# Nanobody substitutions against PH1060

The target is the DNA-binding protein PH1060 from Pyrococcus horikoshii.

Target sequence: MREMAEDIEEIRRRKLMELQRKYLEQQKAQEEAERQQALIEAQIQAILRKILTPEARERLARVKLVRPELARQVELILVQLYQAGQITERIDDAKLKRILAQIEAKTRREFRIKW

Starting nanobody, numbered sequentially along the chain: EVQLVESGGGLVQPGRSLTLSCAASGFAVSDYSLGWYRQAPGKQRELVAAIFLDVTSYADSVKGRFTISRDNAKNSIYLQMNSLRPEDTALYYCAAVDLGQPPPLTYWGQGTQVTVSS

Predicted starting complex, target first:
Amino acid sequence: MREMAEDIEEIRRRKLMELQRKYLEQQKAQEEAERQQALIEAQIQAILRKILTPEARERLARVKLVRPELARQVELILVQLYQAGQITERIDDAKLKRILAQIEAKTRREFRIKW
Amino acid sequence: EVQLVESGGGLVQPGRSLTLSCAASGFAVSDYSLGWYRQAPGKQRELVAAIFLDVTSYADSVKGRFTISRDNAKNSIYLQMNSLRPEDTALYYCAAVDLGQPPPLTYWGQGTQVTVSS
């Protein structure tokens, strides 16, 4: 009875330690993923500050509140253009507005085709 | 297969004009970001002009003298070069950036020589 009770206690203790380790591992993995995402986002925003005028950045921020997927697509395209060396001067508000309108039009055409 | 073929280079006198052409095949120029680059002997390749959708950009050294344009029907881009100077002498390349895949992939033409000399 006593020896059987100690075996049960040891099994319970091992299971608890396993769960705690698993929880810590999941927590560490989540924290690392969040840190990596934050670094990526900071890099994107740093590039956008270099290549957009303040007025263009304000427009993109407003679009992001209403149309976050469109804003993200444009952000990534602009970053890719910068990384490919095809941006020589800051993109002003008028240029950004034209880019937004043309990318939105392509996206809506593709959705209509699927319907 | 993506291909870019430049043409229109040559020897011209300072102050004259020249038009470069780049014919694209294997993709639609309306879907890519395209540009003209140049490389003078002993120098690094530099962007001259780029066009994405209807937005253009230019290097400071060519603003007001060079104009990039796109013709979707001919699947081509052009570089109109006015008021040419000896320092514009270089091998001019057409390039296209495929934005549909990360990381972006750049395709290059073989280049066309522009020489500005008396």

Every structure and binding outcome described here is a computed prediction, not a measurement.

## 1. A59->H

If the starting nanobody, the first template, acquires A59->H, which way does predicted binding move?

Result: Probably nowhere, and the template stays. In CDR2, A59 only grazes target T88, and histidine finds no lasting contact.

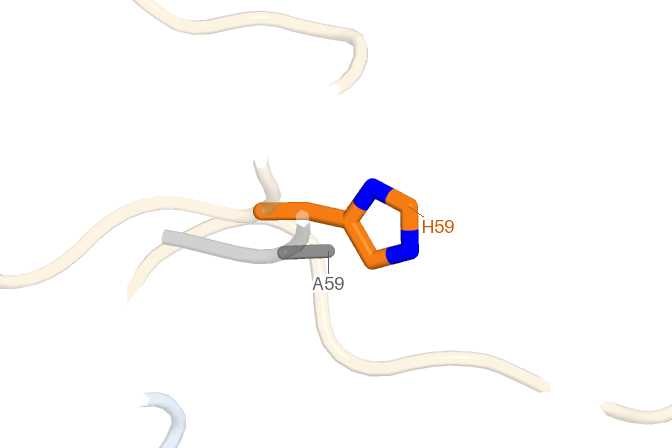
A59->H, with no target residue near enough to draw; close-ups show old side chains in gray, new ones in orange and target residues in blue. Each close-up shows one of several predicted models, with close polar atoms joined by dashes; the text follows the consensus of the predictions, so the two can differ.

## 2. V55->G

Does the V55->G design lose predicted affinity?

Result: Yes, modelled affinity falls, so valine stays. This CDR2 side chain rests against target K95 and I99. Glycine keeps neither contact, which probably leaves a nonpolar patch of helix uncovered.

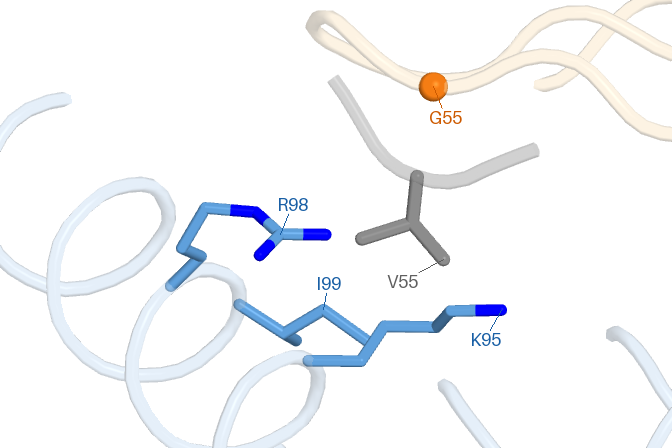
V55->G beside target K95, R98 and I99.

## 3. A50->Q/L99->T/T106->F

If built, would A50->Q/L99->T/T106->F be expected to bind better than the template?

Result: Probably not; it is predicted to fall far short and is dropped. In the template, A50 of CDR2 meets target Q86. In CDR3, L99 lies against target Q80 and L81, and T106 brushes target A84. The new design has no reliable docked position, so contacts cannot explain the loss, and no single substitution can be blamed.

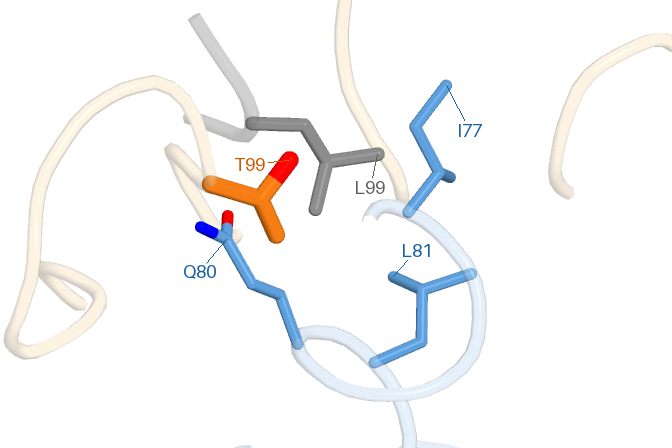
L99->T with target I77, Q80 and L81.

## 4. L99->M

Can L99->M be regarded as beneficial for modelled binding?

Result: No, it is predicted to be inconsequential, and leucine stays. Methionine keeps the packing against target Q80 and L81, reaches target I77, and hydrogen-bonds to Q80 through its backbone. Either hydrophobic side chain appears adequate here.

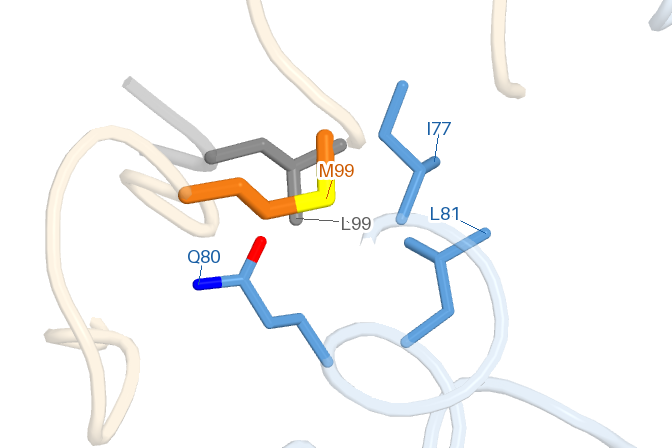
L99->M with target I77, Q80 and L81.

## 5. S57->Q

What's the verdict on S57->Q?

Result: Favourable: predicted binding improves greatly, and this design becomes the template. In CDR2, S57 hydrogen-bonds to the backbone of target Q86 and touches target T88. Glutamine instead lies against target I87 and hydrogen-bonds to the target's T88 side chain and the backbone of T88 and E89. Its longer reach probably lets it engage this loop more fully.

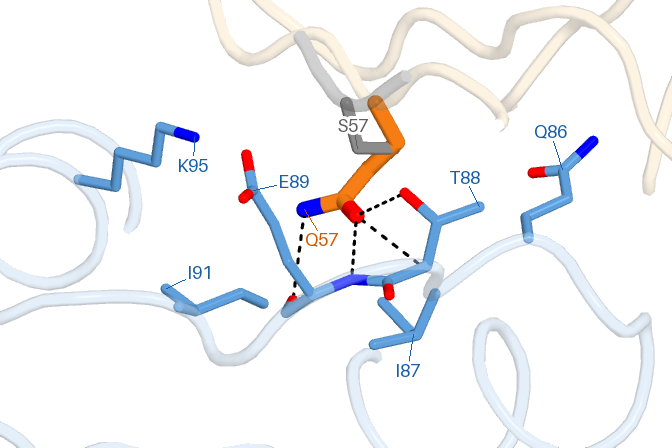
S57->Q with target Q86, I87, T88, E89, I91 and K95.

## 6. V55->F

Suppose the template acquires V55->F: where does predicted binding go?

Result: Downward, most likely, so valine stays. Phenylalanine retains target K95 and I99 and adds R98, but binder Q57 and Y58 lose hydrogen bonds to target E89 and T88, respectively. Binder D60 also approaches the like-charged target E89. The bulky ring may shift CDR2 out of its fit against the loop.

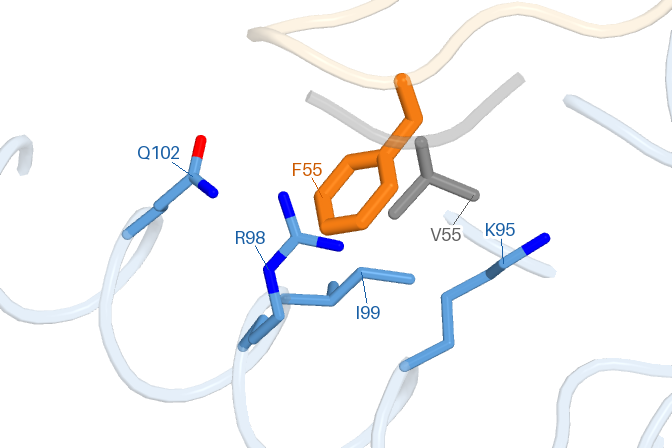
V55->F among target K95, R98, I99 and Q102.

## 7. Q57->M

Does the Q57->M design lose modelled affinity?

Result: No, it gains slightly in the prediction and becomes the template. Glutamine's hydrogen bonds give way to methionine packing against target T88, E89 and I91. Both residues outdo serine, suggesting that a long, flexible side chain matters more here than hydrogen bonding.

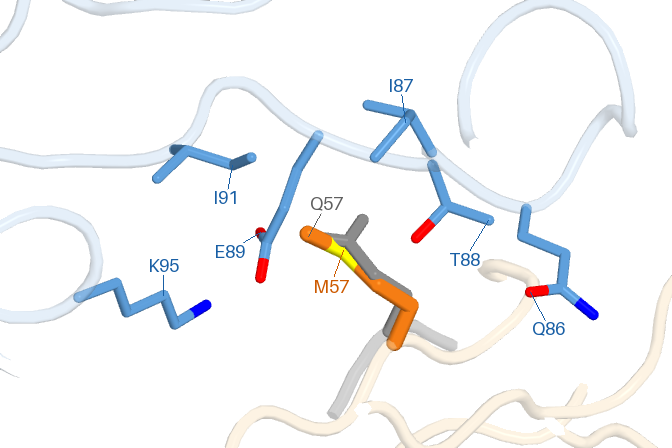
Q57->M with target Q86, I87, T88, E89, I91 and K95.

## 8. D31->Y/G35->S/Y58->H

Would D31->Y/G35->S/Y58->H beat the template in predicted binding?

Result: Most likely, yes, and all three substitutions enter the template. In CDR1, position 31 trades a salt bridge with target K106 for tyrosine packing against target I77, I103 and K106. Binder S35 hydrogen-bonds to target Q86, which glycine scarcely reached. In CDR2, H58 keeps tyrosine's backbone hydrogen bond to target T88. Covering nonpolar helix surface and adding a polar partner could both help, but their effects are not separated.

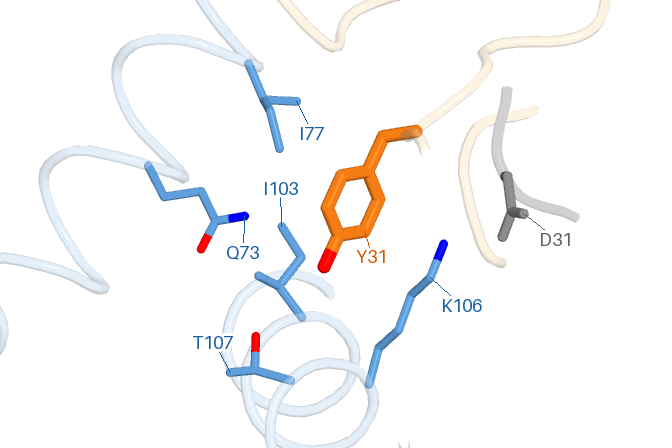
D31->Y with target Q73, I77, I103, K106 and T107.

## 9. S33->L/M57->T/P102->S

Is S33->L/M57->T/P102->S expected to benefit engagement of the target?

Result: No, it is predicted to be severely detrimental and is dropped. In the template, S33 of CDR1 hydrogen-bonds to target Q86, M57 lines target I87, T88, E89 and I91, and P102 of CDR3 touches target Q80. Leucine lacks serine's hydroxyl and threonine lacks methionine's reach, but the new design cannot be placed reliably on the target, so the cause remains uncertain.

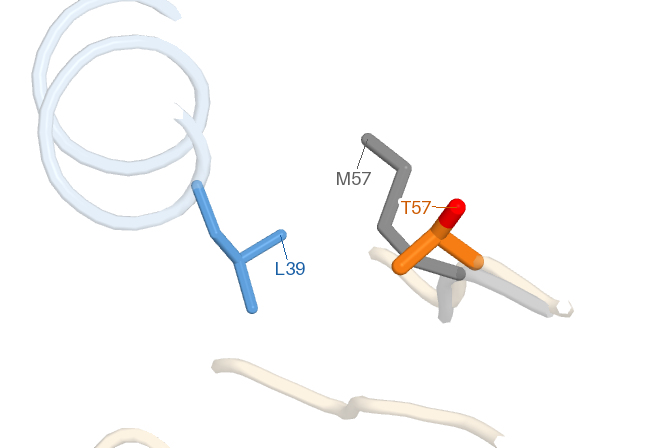
M57->T near target L39, with the old binder overlaid on the new pose.

## 10. H58->E

What's the verdict on H58->E?

Result: Neutral. Computed binding is about unchanged, and histidine stays. Both residues hydrogen-bond to target T88 through their own backbone, which probably explains why the side chain matters little.

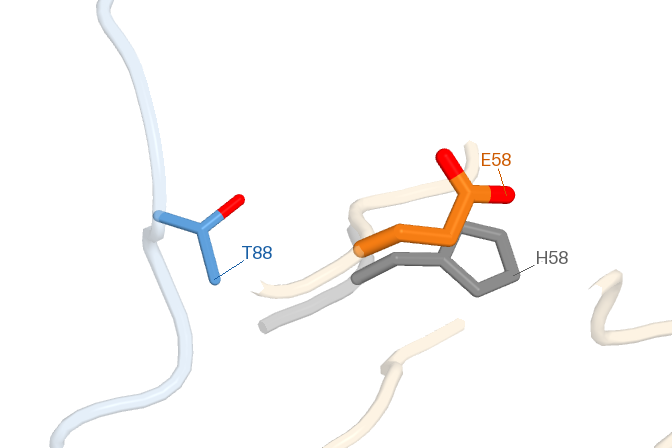
H58->E beside target T88.

## 11. S30->Q

If the template takes on S30->Q, which way does predicted binding move?

Result: Sharply downward, most likely, so serine stays. In CDR1, S30 makes a backbone hydrogen bond to target K106, whereas glutamine holds no stable contact. Neighbouring binder Y31 also loses target I77 and I103. The longer side chain may unseat this part of CDR1.

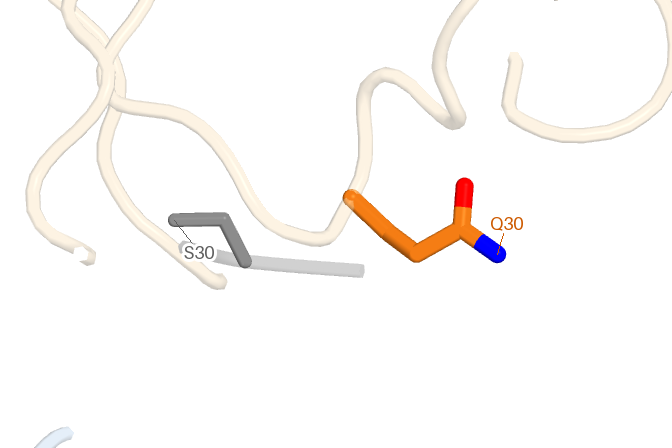
S30->Q, with the old binder overlaid on the new pose and no target residue near enough to draw.

## 12. V97->Y

Does V97->Y cost any predicted affinity?

Result: No, modelled affinity is preserved, and the template stays. In CDR3, V97 skims target A84 and Q86, while tyrosine settles against A84. Binder Y31 gains hydrogen bonds to target Q73 and T107, but binder K63 loses its salt bridge to target E89, and CDR3 loses some contact with target Q80. These changes may cancel out.

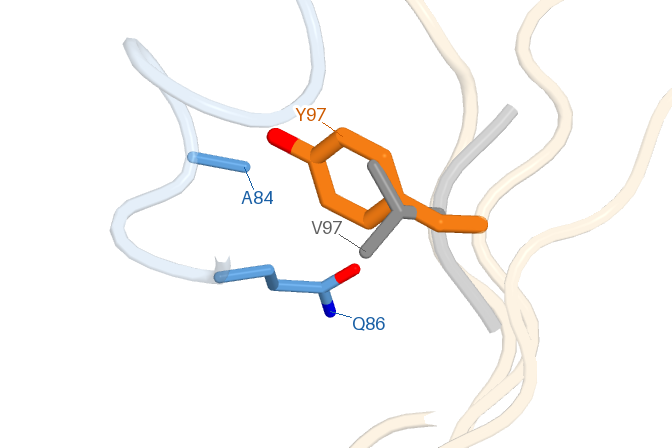
V97->Y with target A84 and Q86.

## 13. S30->D/L53->S/D54->T

If built, would S30->D/L53->S/D54->T be expected to outdo the template?

Result: Probably not; predicted binding is weaker, and the design is dropped. Binder D30 keeps the backbone hydrogen bond to target K106 but sits near the like-charged target E110. In CDR2, S53 retains target Q102 but loses leucine's contact with target I99. Binder T54 hydrogen-bonds to target R98, replacing aspartate's salt bridge there and its hydrogen bond to target Q102. Repulsion and lost hydrophobic packing are plausible causes, though neither is isolated.

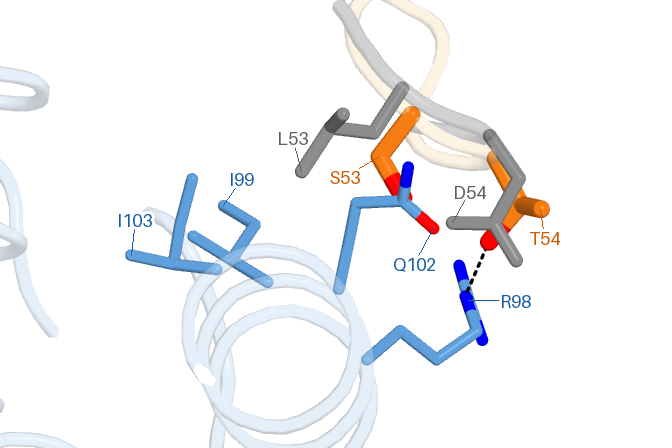
L53->S/D54->T with target R98, I99, Q102 and I103.

## 14. F52->W

Can F52->W be regarded as beneficial for modelled binding?

Result: No, it is predicted to be detrimental, and phenylalanine stays. In CDR2, F52 sits against target I77 and L81. Tryptophan touches target L78, L81, I87, I91 and I99 and hydrogen-bonds to the backbone of target Q86. However, binder S30, Y31 and S35 lose contacts with target K106, I103 and Q86, respectively. The larger ring seems to fit at the expense of CDR1.

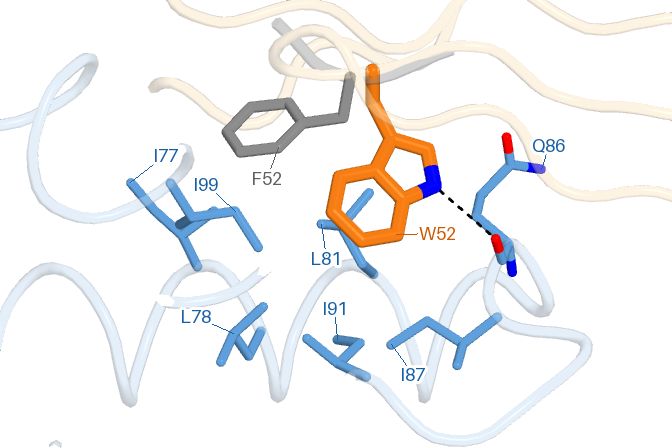
F52->W among target I77, L78, L81, Q86, I87, I91 and I99.

## 15. Q101->S

What's the verdict on Q101->S?

Result: Neutral. Predicted binding holds level, and glutamine stays. Either CDR3 residue only brushes target Q80. Binder S35 loses its hydrogen bond to target Q86 at no evident cost.

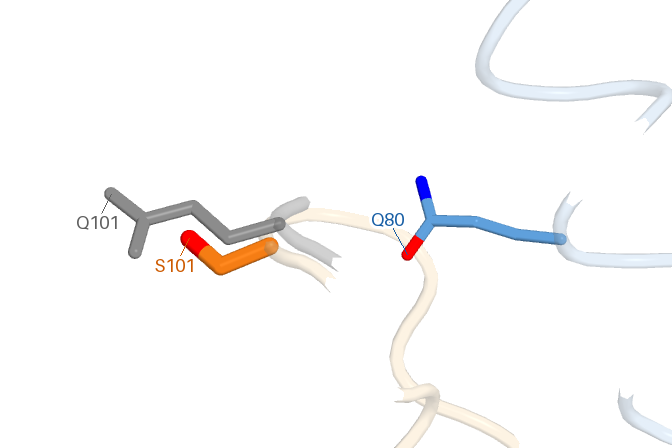
Q101->S beside target Q80.

## 16. D54->E

Suppose the template acquires D54->E: where does predicted binding go?

Result: Probably nowhere, so aspartate stays. Glutamate keeps the hydrogen bond to target Q102 and leans against that residue, but gives up the salt bridge with target R98. That bridge appears dispensable, at least when Q102 remains engaged.

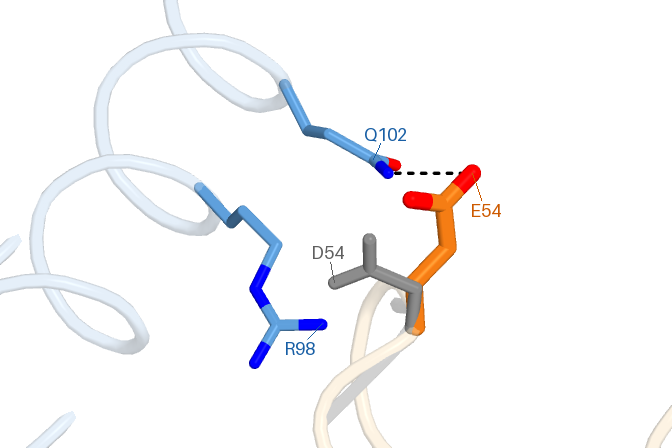
D54->E with target R98 and Q102.

## What does this target want from a binder?

The best overall is design 8, which carries D31->Y/G35->S/S57->M/Y58->H relative to the start. It is predicted to bind far better than the starting nanobody, with a confidently modelled interface.

Final sequence: EVQLVESGGGLVQPGRSLTLSCAASGFAVSYYSLSWYRQAPGKQRELVAAIFLDVTMHADSVKGRFTISRDNAKNSIYLQMNSLRPEDTALYYCAAVDLGQPPPLTYWGQGTQVTVSS

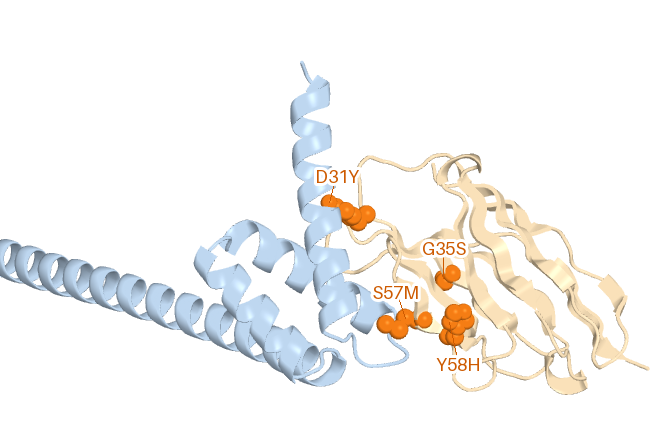
The final complex, with the target in pale blue, the binder in pale orange and side chains that differ from the start as orange spheres.

The predictions favour a long, flexible side chain at binder position 57, methionine slightly ahead of glutamine, lying along the target loop from I87 to I91. This is the clearest gain traced to one position. They also favour closely fitting hydrophobic residues elsewhere in CDR2: F52 against target I77 and L81, and V55 and probably L53 against target I99.

In CDR1, the favoured arrangement has S30 beside target K106, an aromatic Y31 across target I77 and I103, and small polar S33 and S35 facing target Q86. Support for Y31 and S35 comes only from a combined change. In CDR3, leucine or methionine at 99 covers target Q80 and L81. Binder positions 54, 58, 59, 97 and 101 tolerate the single substitutions tried, without predicted gain.

The predictions argue against glutamine at binder position 30, glycine or phenylalanine at 55, and tryptophan at 52. Extra contacts from a larger side chain do not appear to help when neighbouring residues lose their fit.